# Nanobody substitutions against an excisionase

The target is an excisionase, or possibly one domain of it.

Target sequence: MTKIEMVSRYADLARQRSELFLQSGSGWNADIERREKAILGEMAALEAAIKLPVQEEQAIPEMLTIRKAAERTGLSYDCIRKLCLQKKITFVMVGTKYLVNFGKLVDFLNGQGANA

The binder is a nanobody of 122 residues.

Starting sequence: QVQLQESGGGSVQAGGSLTLSCAASGYTENIYLIGWFRQAPGKENEGVAAIDVDGGYTTYADSVKGRFTISRDNAKDTVYLRMNSLKPEDTAIYYCASNTYYPSTGRSKIYWGQGTQVTVSS

This is the structural model for those sequences.
């Protein structure tokens, strides 16, 4: 969900809460209270998510052949090819060549080695 | 613990305008909704308009949309209902109400004002 979508959802929930309040003219009952609590909970989660810093990620990914990725990581060609075939790292096919998303390969290696 | 005081009621001819005020006092820190309700003789209490204190979002009953405007003066804990194009069927006692959240209990409580009379003559 984008921040624009989160803000829109927050506004819609605020409207729903206000409508529920206006429906309570004849009494605030347990059903209204349960519905309000659900609305308040979702609004709190959205507010927290909206306030999180935006991550910068618009650079064109560095795409390398398996051979180049192997040269840069010290992994074997076959190791990287196997990771692609097992879908453990992001890649695309251009003709018959694999182009590996190098940032995702590095992320995979860092995550897989965290406990080793 | 929240006190609400309405003012601005009175008599007006059909098609006229009137502005109601609601001043909140006491424990106002956790008020998150303030709104207006009305009760005509022999009818049930009905919600008219509400404003979200933090975000300023407004909500209206269908019967008043386009004619009534709710607004808030943040500096004074005061909420206004500007009523335009008044009709005889808008004649009622208008009540200010607030919804207040109490973190200690995890519950909300509604506080009511004493009401102000609005009379619209043909």
């Amino acid at each position: 969900m984008t921040k624009i979508e989160m803000v829109s959802r927050y506004a819609d929930l605020a409207r729903q809460r206000s409508e529920l309040f206006l429906q309570s003219g004849s009494g605030w009952n347990a059903d209204i209270e349960r519905r309000e609590k659900a609305i308040l909970g979702e609004m709190a989660a959205l507010e927290a998510a909206i306030k999180l810093p935006v991550q910068e990620e618009q650079a064109i990914p560095e795409m390398l052949t398996i051979r180049k990725a192997a040269e840069r990581t010290g992994l074997s060609y076959d190791c990287i090819r196997k990771l692609c075939l097992q879908k453990k790292i992001t890649f695309v096919m251009v003709g018959t060549k694999y182009l590996v998303n190098f940032g995702k390969l590095v992320d995979f290696l860092n995550g897989q080695g965290a406990n080793a | 613990q929240v006190q609400l005081q309405e003012s601005g009621g009175g008599s007006v001819q059909a098609g006229g305008s009137l502005t109601l005020s609601c001043a909140a006092s006491g424990y106002t820190e956790n008020i998150y909704l303030i709104g207006w309700f009305r009760q005509a003789p022999g009818k049930e209490n009905e919600g008219v308009a509400a404003i979200d204190v933090d975000g300023g979002y407004t909500t209206y009953a269908d019967s008043v949309k386009g004619r009534f405007t709710i607004s808030r003066d943040n500096a004074k804990d005061t909420v206004y209902l500007r009523m335009n194009s008044l009709k005889p069927e808008d004649t009622a006692i208008y009540y200010c109400a607030s919804n207040t959240y109490y973190p200690s209990t995890g519950r909300s409580k509604i506080y009511w004002g004493q009401g102000t009379q609005v009379t619209v003559s043909s």

The site is mostly helical, spanning target residues A11 to L22 and E33 to E36, with G25 and W28 in the loop between. All structures here are models, and every verdict on binding comes from computation rather than measurement. Numbering is sequential along each chain and follows no antibody scheme. Each mutant is made from the running best, initially the starting design, and compared with it.

## 1. L33D+Y57K+T59L

Problem: In the binder's CDR1, L33 rests against target R17, S18 and F21. In CDR2, Y57 covers target A11 and A14, while T59 meets S18, E19 and L22. What does L33D+Y57K+T59L do?

Solution: Predicted affinity hardly moves, so the starting design stays. D33 forms a salt bridge with target R17 and a hydrogen bond with S18, L59 keeps the threonine's partners, and K57 loses its hold. New polar contacts may offset the uncovered alanines.

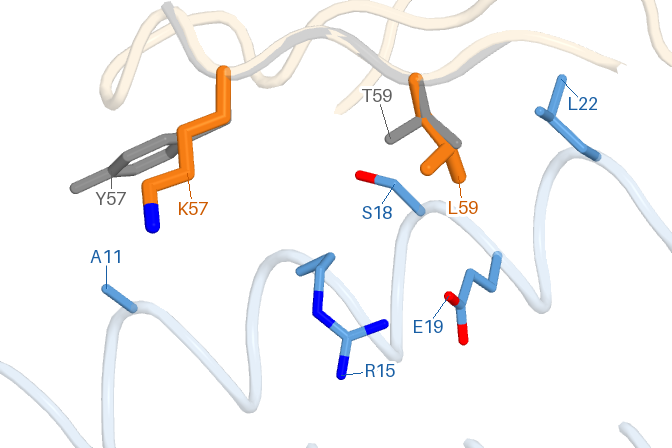
T59L and Y57K near target A11, R15, S18, E19 and L22, with the old binder laid onto the new pose, old side chains gray, new ones orange and target residues blue. The close-ups each come from a single predicted structure, whose polar contacts are dashed; a bond that most other predictions lack is treated as absent in the text.

## 2. Y57I+S108T

Problem: Binder Y57 lies over target A11 and A14, and S108 in CDR3 hydrogen-bonds to target E36. How does Y57I+S108T fare?

Solution: No real change in binding is predicted, and neither substitution is kept. I57 touches target A11 and R15. T108 preserves the hydroxyl's bond to E36 and adds contact with W28, without evident benefit.

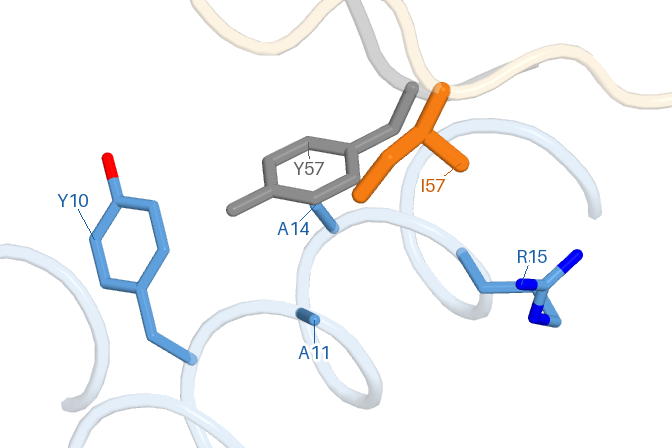
Y57I beside target Y10, A11, A14 and R15.

## 3. N30S+Y57I+S108T

Problem: Binder N30 in CDR1 has no lasting target contact. What if it changes along with the previous pair, in N30S+Y57I+S108T?

Solution: This is a predicted gain, and all three substitutions enter the running best. I57 meets target A14 and R15, while T108 keeps the E36 bond, touches W28 and adds a backbone hydrogen bond with E33. Binder N99 and G106 gain hydrogen bonds to target R17 and K37, respectively, though binder D52 loses its salt bridge to R17. Only N30S separates this mutant from the last, yet S30 stays off the target, suggesting an indirect effect on the loops.

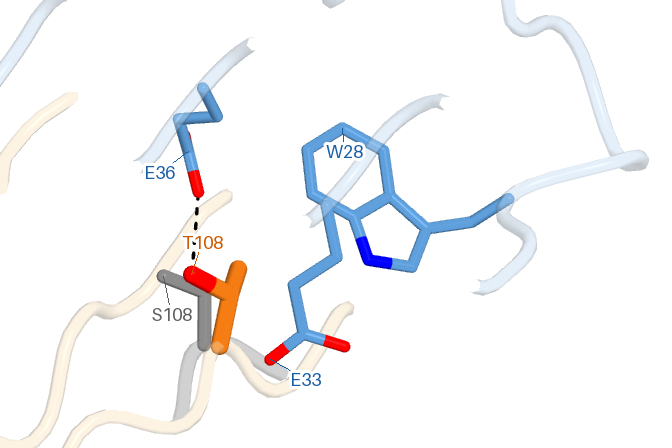
S108T with target W28, E33 and E36.

## 4. G35W+N99Q

Problem: Binder G35 in CDR1 grazes target F21. N99 in CDR3 touches the same ring and hydrogen-bonds to R17 and E36. What follows from G35W+N99Q?

Solution: Predicted affinity decreases sharply, and the mutant is dropped. No reliable binding mode emerges, so its contacts are unknown. Tryptophan probably overfills the space beside target F21, although the longer glutamine could contribute.

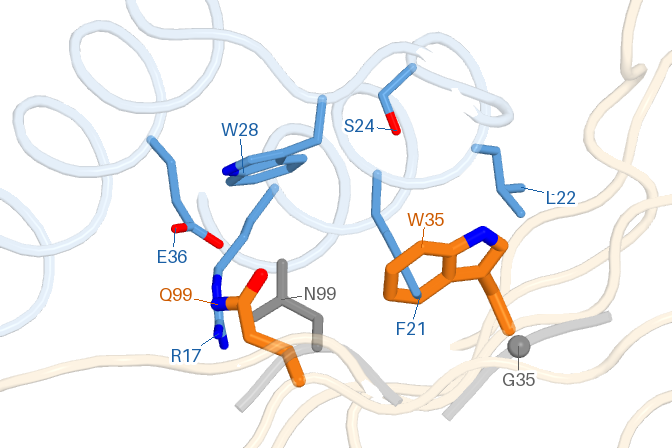
N99Q and G35W laid onto the earlier design's pose, near target R17, F21, L22, S24, W28 and E36.

## 5. Y32S+G55T

Problem: Binder Y32 in CDR1 leans on target R17, while G55 in CDR2 has no regular partner. What does Y32S+G55T bring?

Solution: The pair is expected to enhance affinity and joins the running best. S32 hydrogen-bonds to target R17, and T55 brushes Y10 and A14. A small polar group may suit the arginine better than a bulky ring, but either substitution could be responsible.

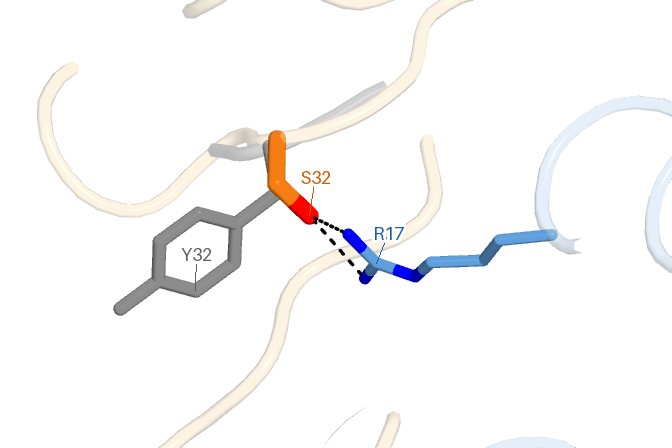
Y32S next to target R17.

## 6. R107S+I110H

Problem: In the binder's CDR3, R107 forms a salt bridge with target E33, and I110 nestles against F21 and W28. What is the effect of R107S+I110H?

Solution: It is predicted to weaken binding and is set aside. S107 no longer reaches the target, and H110 retains W28 but leaves F21. Losing both a charge pair and nonpolar contact plausibly explains the result.

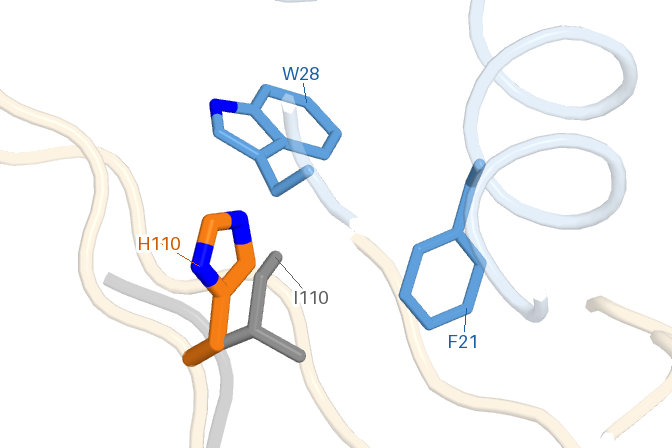
I110H with target F21 and W28.

## 7. S32E+L33P+G35P

Problem: Binder S32 hydrogen-bonds to target R17, L33 contacts R17, S18 and F21, and G35 skims F21. How does CDR1 respond to S32E+L33P+G35P?

Solution: A large predicted loss leaves the running best unchanged. The mutant cannot be placed with confidence. Proline restricts the backbone and lacks an amide hydrogen, so two of them may distort the segment facing target F21.

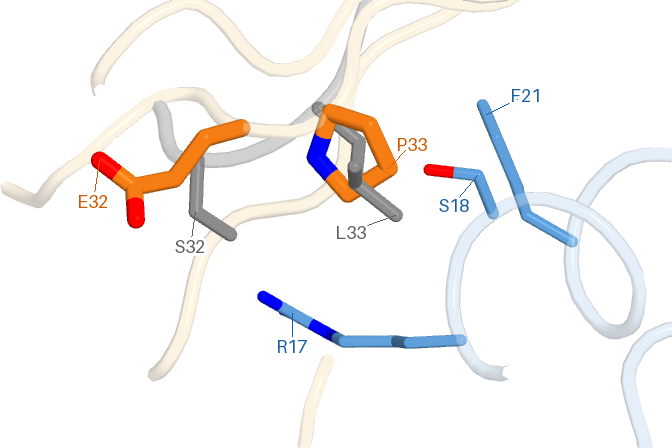
L33P and S32E laid onto the earlier design's pose, beside target R17, S18 and F21.

## 8. I34T+I57E

Problem: Binder I34 in CDR1 only just reaches target F21, and I57 sits against A11 and R15. What happens with I34T+I57E?

Solution: The pair is expected to reduce affinity greatly and is discarded. T34 still grazes target F21, while E57 only brushes A11 and A14, forming no salt bridge with R15. Charge may fit poorly over these alanines. Position 34 usually points into a nanobody's core, so threonine might also unsettle the fold.

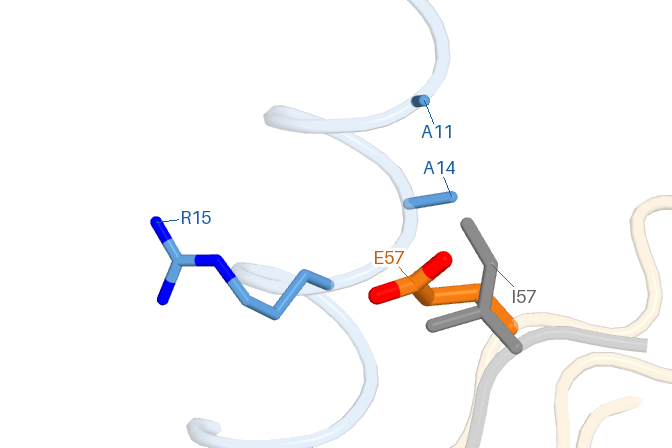
I57E near target A11, A14 and R15.

## 9. T59P+Y101P+G106L

Problem: Binder T59 meets target S18, E19 and L22. In CDR3, Y101 touches target L40, and G106 makes a backbone hydrogen bond with K37. Where does T59P+Y101P+G106L lead?

Solution: Predicted affinity decreases, so nothing is carried forward. P59 loses target E19, whereas P101 and L106 keep their predecessors' contacts. The salt bridge from binder R107 to target E33 disappears, perhaps because a stiffer CDR3 settles differently.

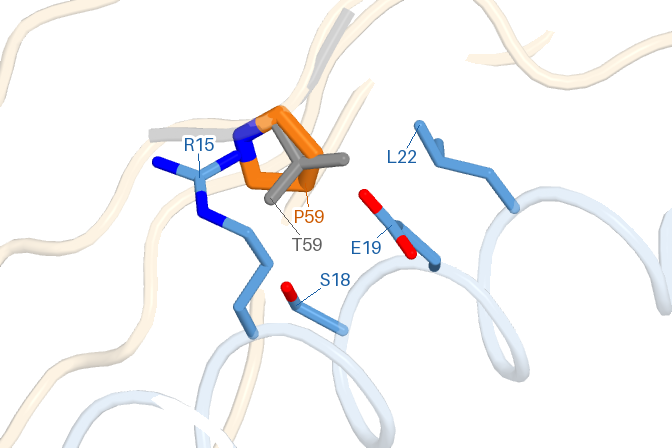
T59P with target R15, S18, E19 and L22.

## 10. A50I+T108H

Problem: Binder A50 in CDR2 touches target L22. T108 lies against target W28 and hydrogen-bonds to E36 and, through a backbone link, E33. What comes of A50I+T108H?

Solution: The mutant is predicted to diminish binding and is not kept. I50 spreads onto target S18 and F21, but binder T59 loses L22. H108 keeps target W28 and E36 while losing E33. The larger side chains may displace their neighbours.

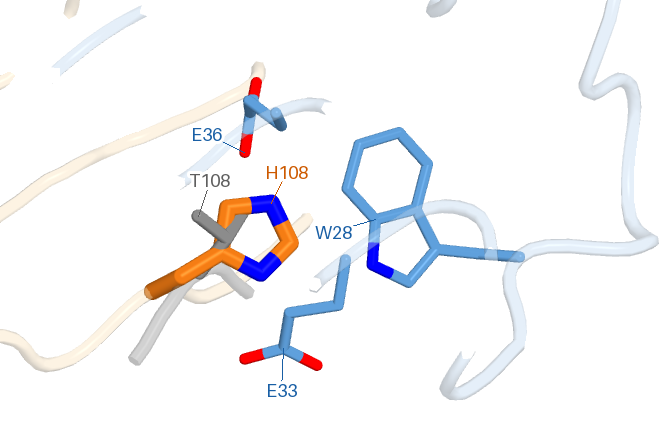
T108H among target W28, E33 and E36.

## 11. S32D+I57L+N99L

Problem: Binder S32 hydrogen-bonds to target R17, I57 contacts A11 and R15, and N99 links R17 and E36 beside F21. How does S32D+I57L+N99L compare?

Solution: Binding is predicted to stay about level, and the running best stands. D32 forms a salt bridge with target R17, and L57 retains only R15. L99 trades its hydrogen bonds for nonpolar contact with F21 and W28. These effects may cancel.

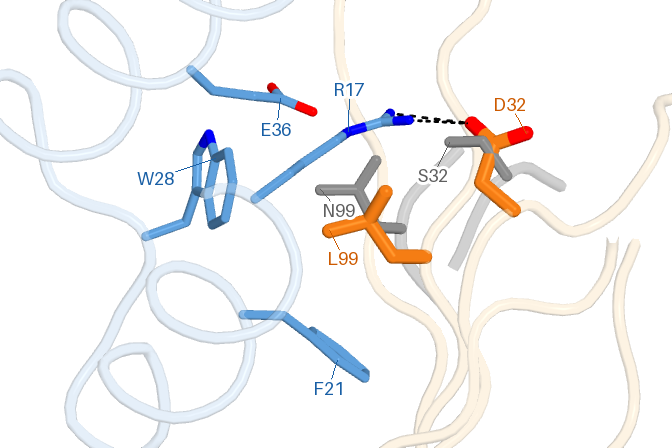
N99L and S32D with target R17, F21, W28 and E36.

## 12. D52G+Y101N

Problem: Binder D52 in CDR2 now just skims target A14 and S18, while Y101 rests on L40. What does D52G+Y101N do?

Solution: A predicted loss rules it out. G52 makes no lasting contact, and N101 only brushes target R17 and L40. Backbone hydrogen bonds to target K37 and E33 also vanish. Asparagine probably covers the leucine poorly, and glycine may loosen CDR2.

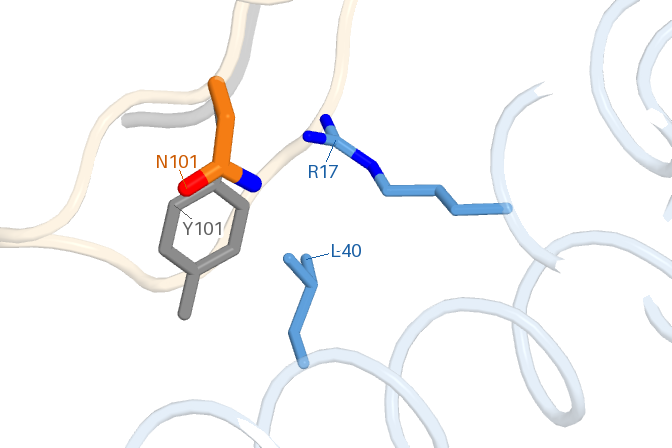
Y101N near target R17 and L40.

## 13. L33I+N99L+I110V

Problem: Binder L33, N99 and I110 all touch target F21. L33 also meets R17 and S18, N99 bonds to R17 and E36, and I110 reaches W28. What about L33I+N99L+I110V?

Solution: Expected affinity is essentially unchanged, and none of these is adopted here. I33 and V110 keep the same partners, while L99 lies against target R17, F21 and W28. Nonpolar contact may compensate for the missing hydrogen bonds.

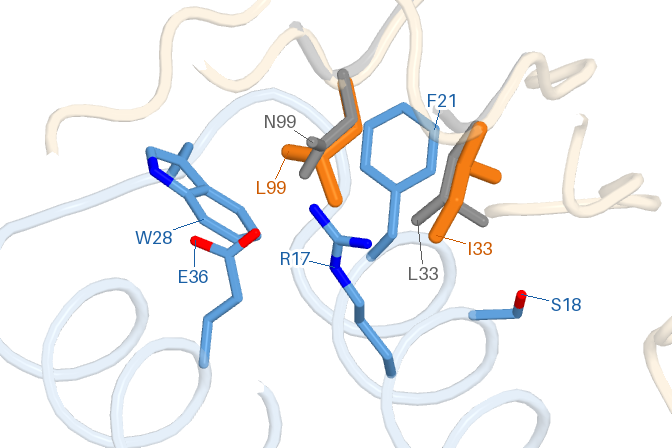
N99L and L33I with target R17, S18, F21, W28 and E36.

## 14. I57L+N99L

Problem: Binder I57 contacts target A11 and R15, and N99 bonds to R17 and E36 beside F21. What does I57L+N99L do by itself?

Solution: It is predicted to weaken binding greatly and is rejected. L57 meets target A14 and R15, and L99 touches F21 and W28 without hydrogen bonds. Mutant 11 differs only by S32D, so that aspartate's salt bridge to target R17 may make up for what is lost here.

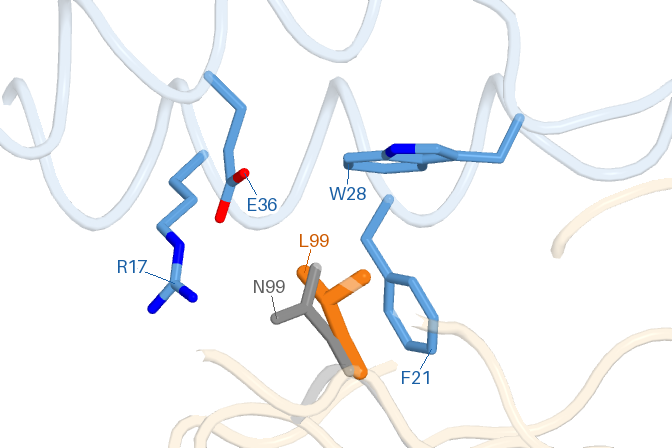
N99L among target R17, F21, W28 and E36.

## 15. I34L+N99F+I110V

Problem: Binder I34 grazes target F21, N99 touches it while bonding to R17 and E36, and I110 contacts F21 and W28. How does I34L+N99F+I110V fare?

Solution: Predicted affinity decreases steeply, leaving the running best in place. The model finds no dependable arrangement for the complex. Since mutant 13 tolerates V110, suspicion falls on a bulky F99 crowding target F21, or on L34 disturbing the binder's core.

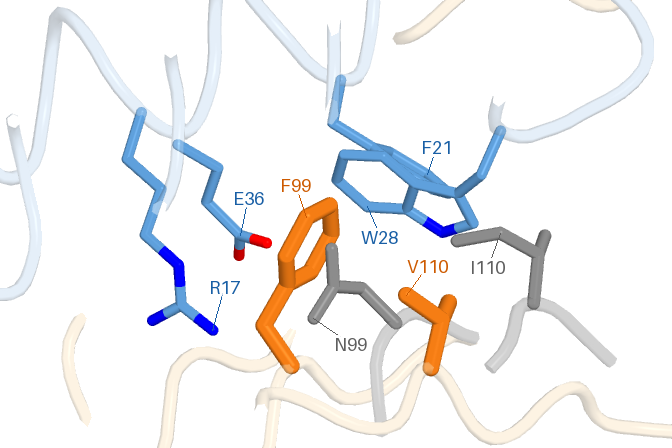
N99F and I110V laid onto the earlier design's pose, near target R17, F21, W28 and E36.

## 16. G106S+I110V

Problem: Binder G106 has a backbone hydrogen bond with target K37, and I110 adjoins F21 and W28. What results from G106S+I110V?

Solution: The pair is expected to reduce affinity and is left behind. V110 keeps both aromatic partners, but S106 merely brushes target K37, and binder T108 loses target E33. Glycine's flexibility may help CDR3 settle on this helix, though the smaller valine could also matter.

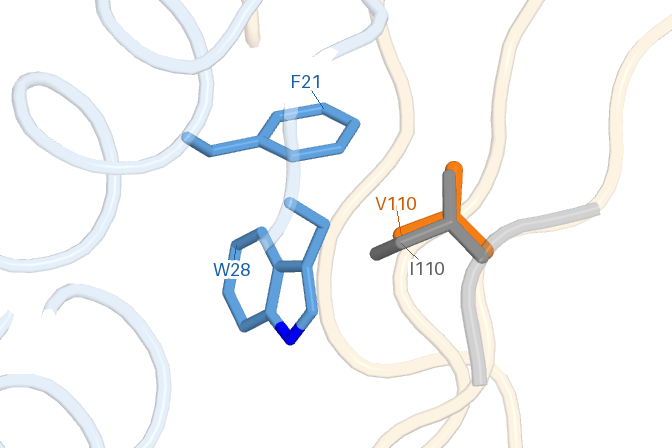
I110V with target F21 and W28.

## 17. L33I+T100N

Problem: Binder L33 contacts target R17, S18 and F21, while T100 in CDR3 has no consistent partner. What does L33I+T100N do?

Solution: The mutant is predicted to boost binding and becomes the running best. I33 keeps the same partners, and N100 stays off the target. A backbone hydrogen bond from binder I31 to target R17 replaces the bond from S32. A subtle CDR1 shift is possible, but the contacts do not clearly explain the gain.

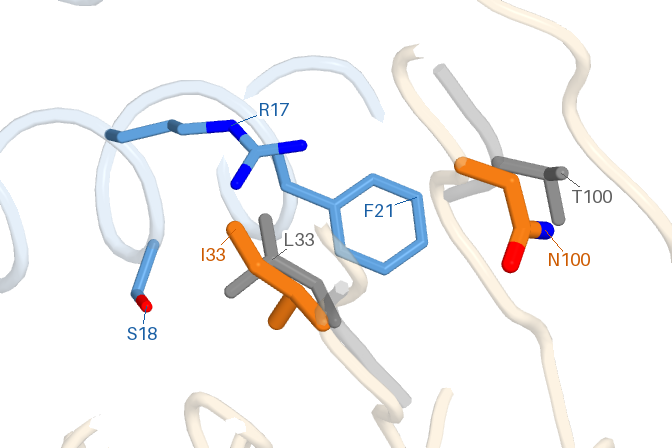
L33I and T100N, with target R17, S18 and F21.

## 18. I33L+I57Y

Problem: Binder I33 meets target R17, S18 and F21, and I57 meets A11 and R15. What if I33L+I57Y restores the original residues?

Solution: This is a predicted loss, so both isoleucines stay. L33 loses target S18, while Y57 covers Y10, A11 and A14 but leaves R15. Isoleucine's branched shape may fit this helix better at one or both positions.

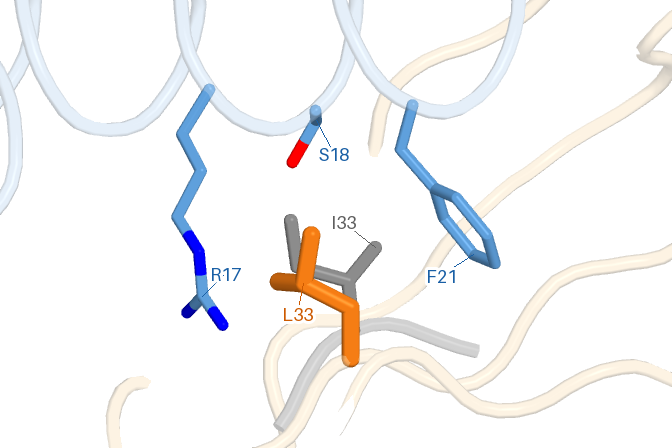
I33L with target R17, S18 and F21.

## What the predictions favor

The overall best is mutant 17, carrying N30S+Y32S+L33I+G55T+Y57I+T100N+S108T. Its modelled interface is confident, with a large predicted gain over the start.

Final sequence: QVQLQESGGGSVQAGGSLTLSCAASGYTESISIIGWFRQAPGKENEGVAAIDVDTGITTYADSVKGRFTISRDNAKDTVYLRMNSLKPEDTAIYYCASNNYYPSTGRTKIYWGQGTQVTVSS

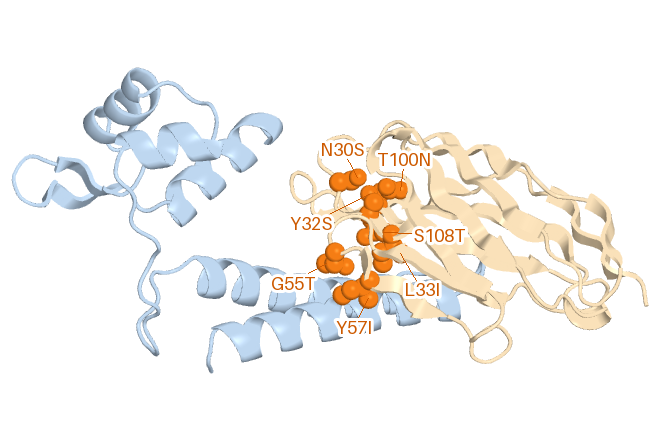
The final complex, with the target pale blue, the binder pale orange and side chains that differ from the start as orange spheres.

The predictions favor nonpolar cover over target F21, L22 and W28, supplied by binder I33, F37, A50 and I110, with framework N45 and W112 against target G25 and S26. At the edges, they favor binder I57 against target A11 and R15, T59 against S18, E19 and L22, and Y101 against L40.

The target's charged residues call for polar partners. Binder N99 bonds to target R17 and E36, R107 pairs with E33, T108 offers a compact hydroxyl to E36, and G106 makes a backbone link with K37. A small polar residue suits binder position 32, near target R17. Leucine at 99 is tolerated only in some combinations.

Mutants with predicted losses suggest avoiding bulk at binder positions 35, 50 and 108, a larger amide or a ring at 99, prolines in CDR1, glutamate at 57, and replacement of I34, G106 or R107. These substitutions all come in groups, so the warnings are firmer for the combinations than for any single residue.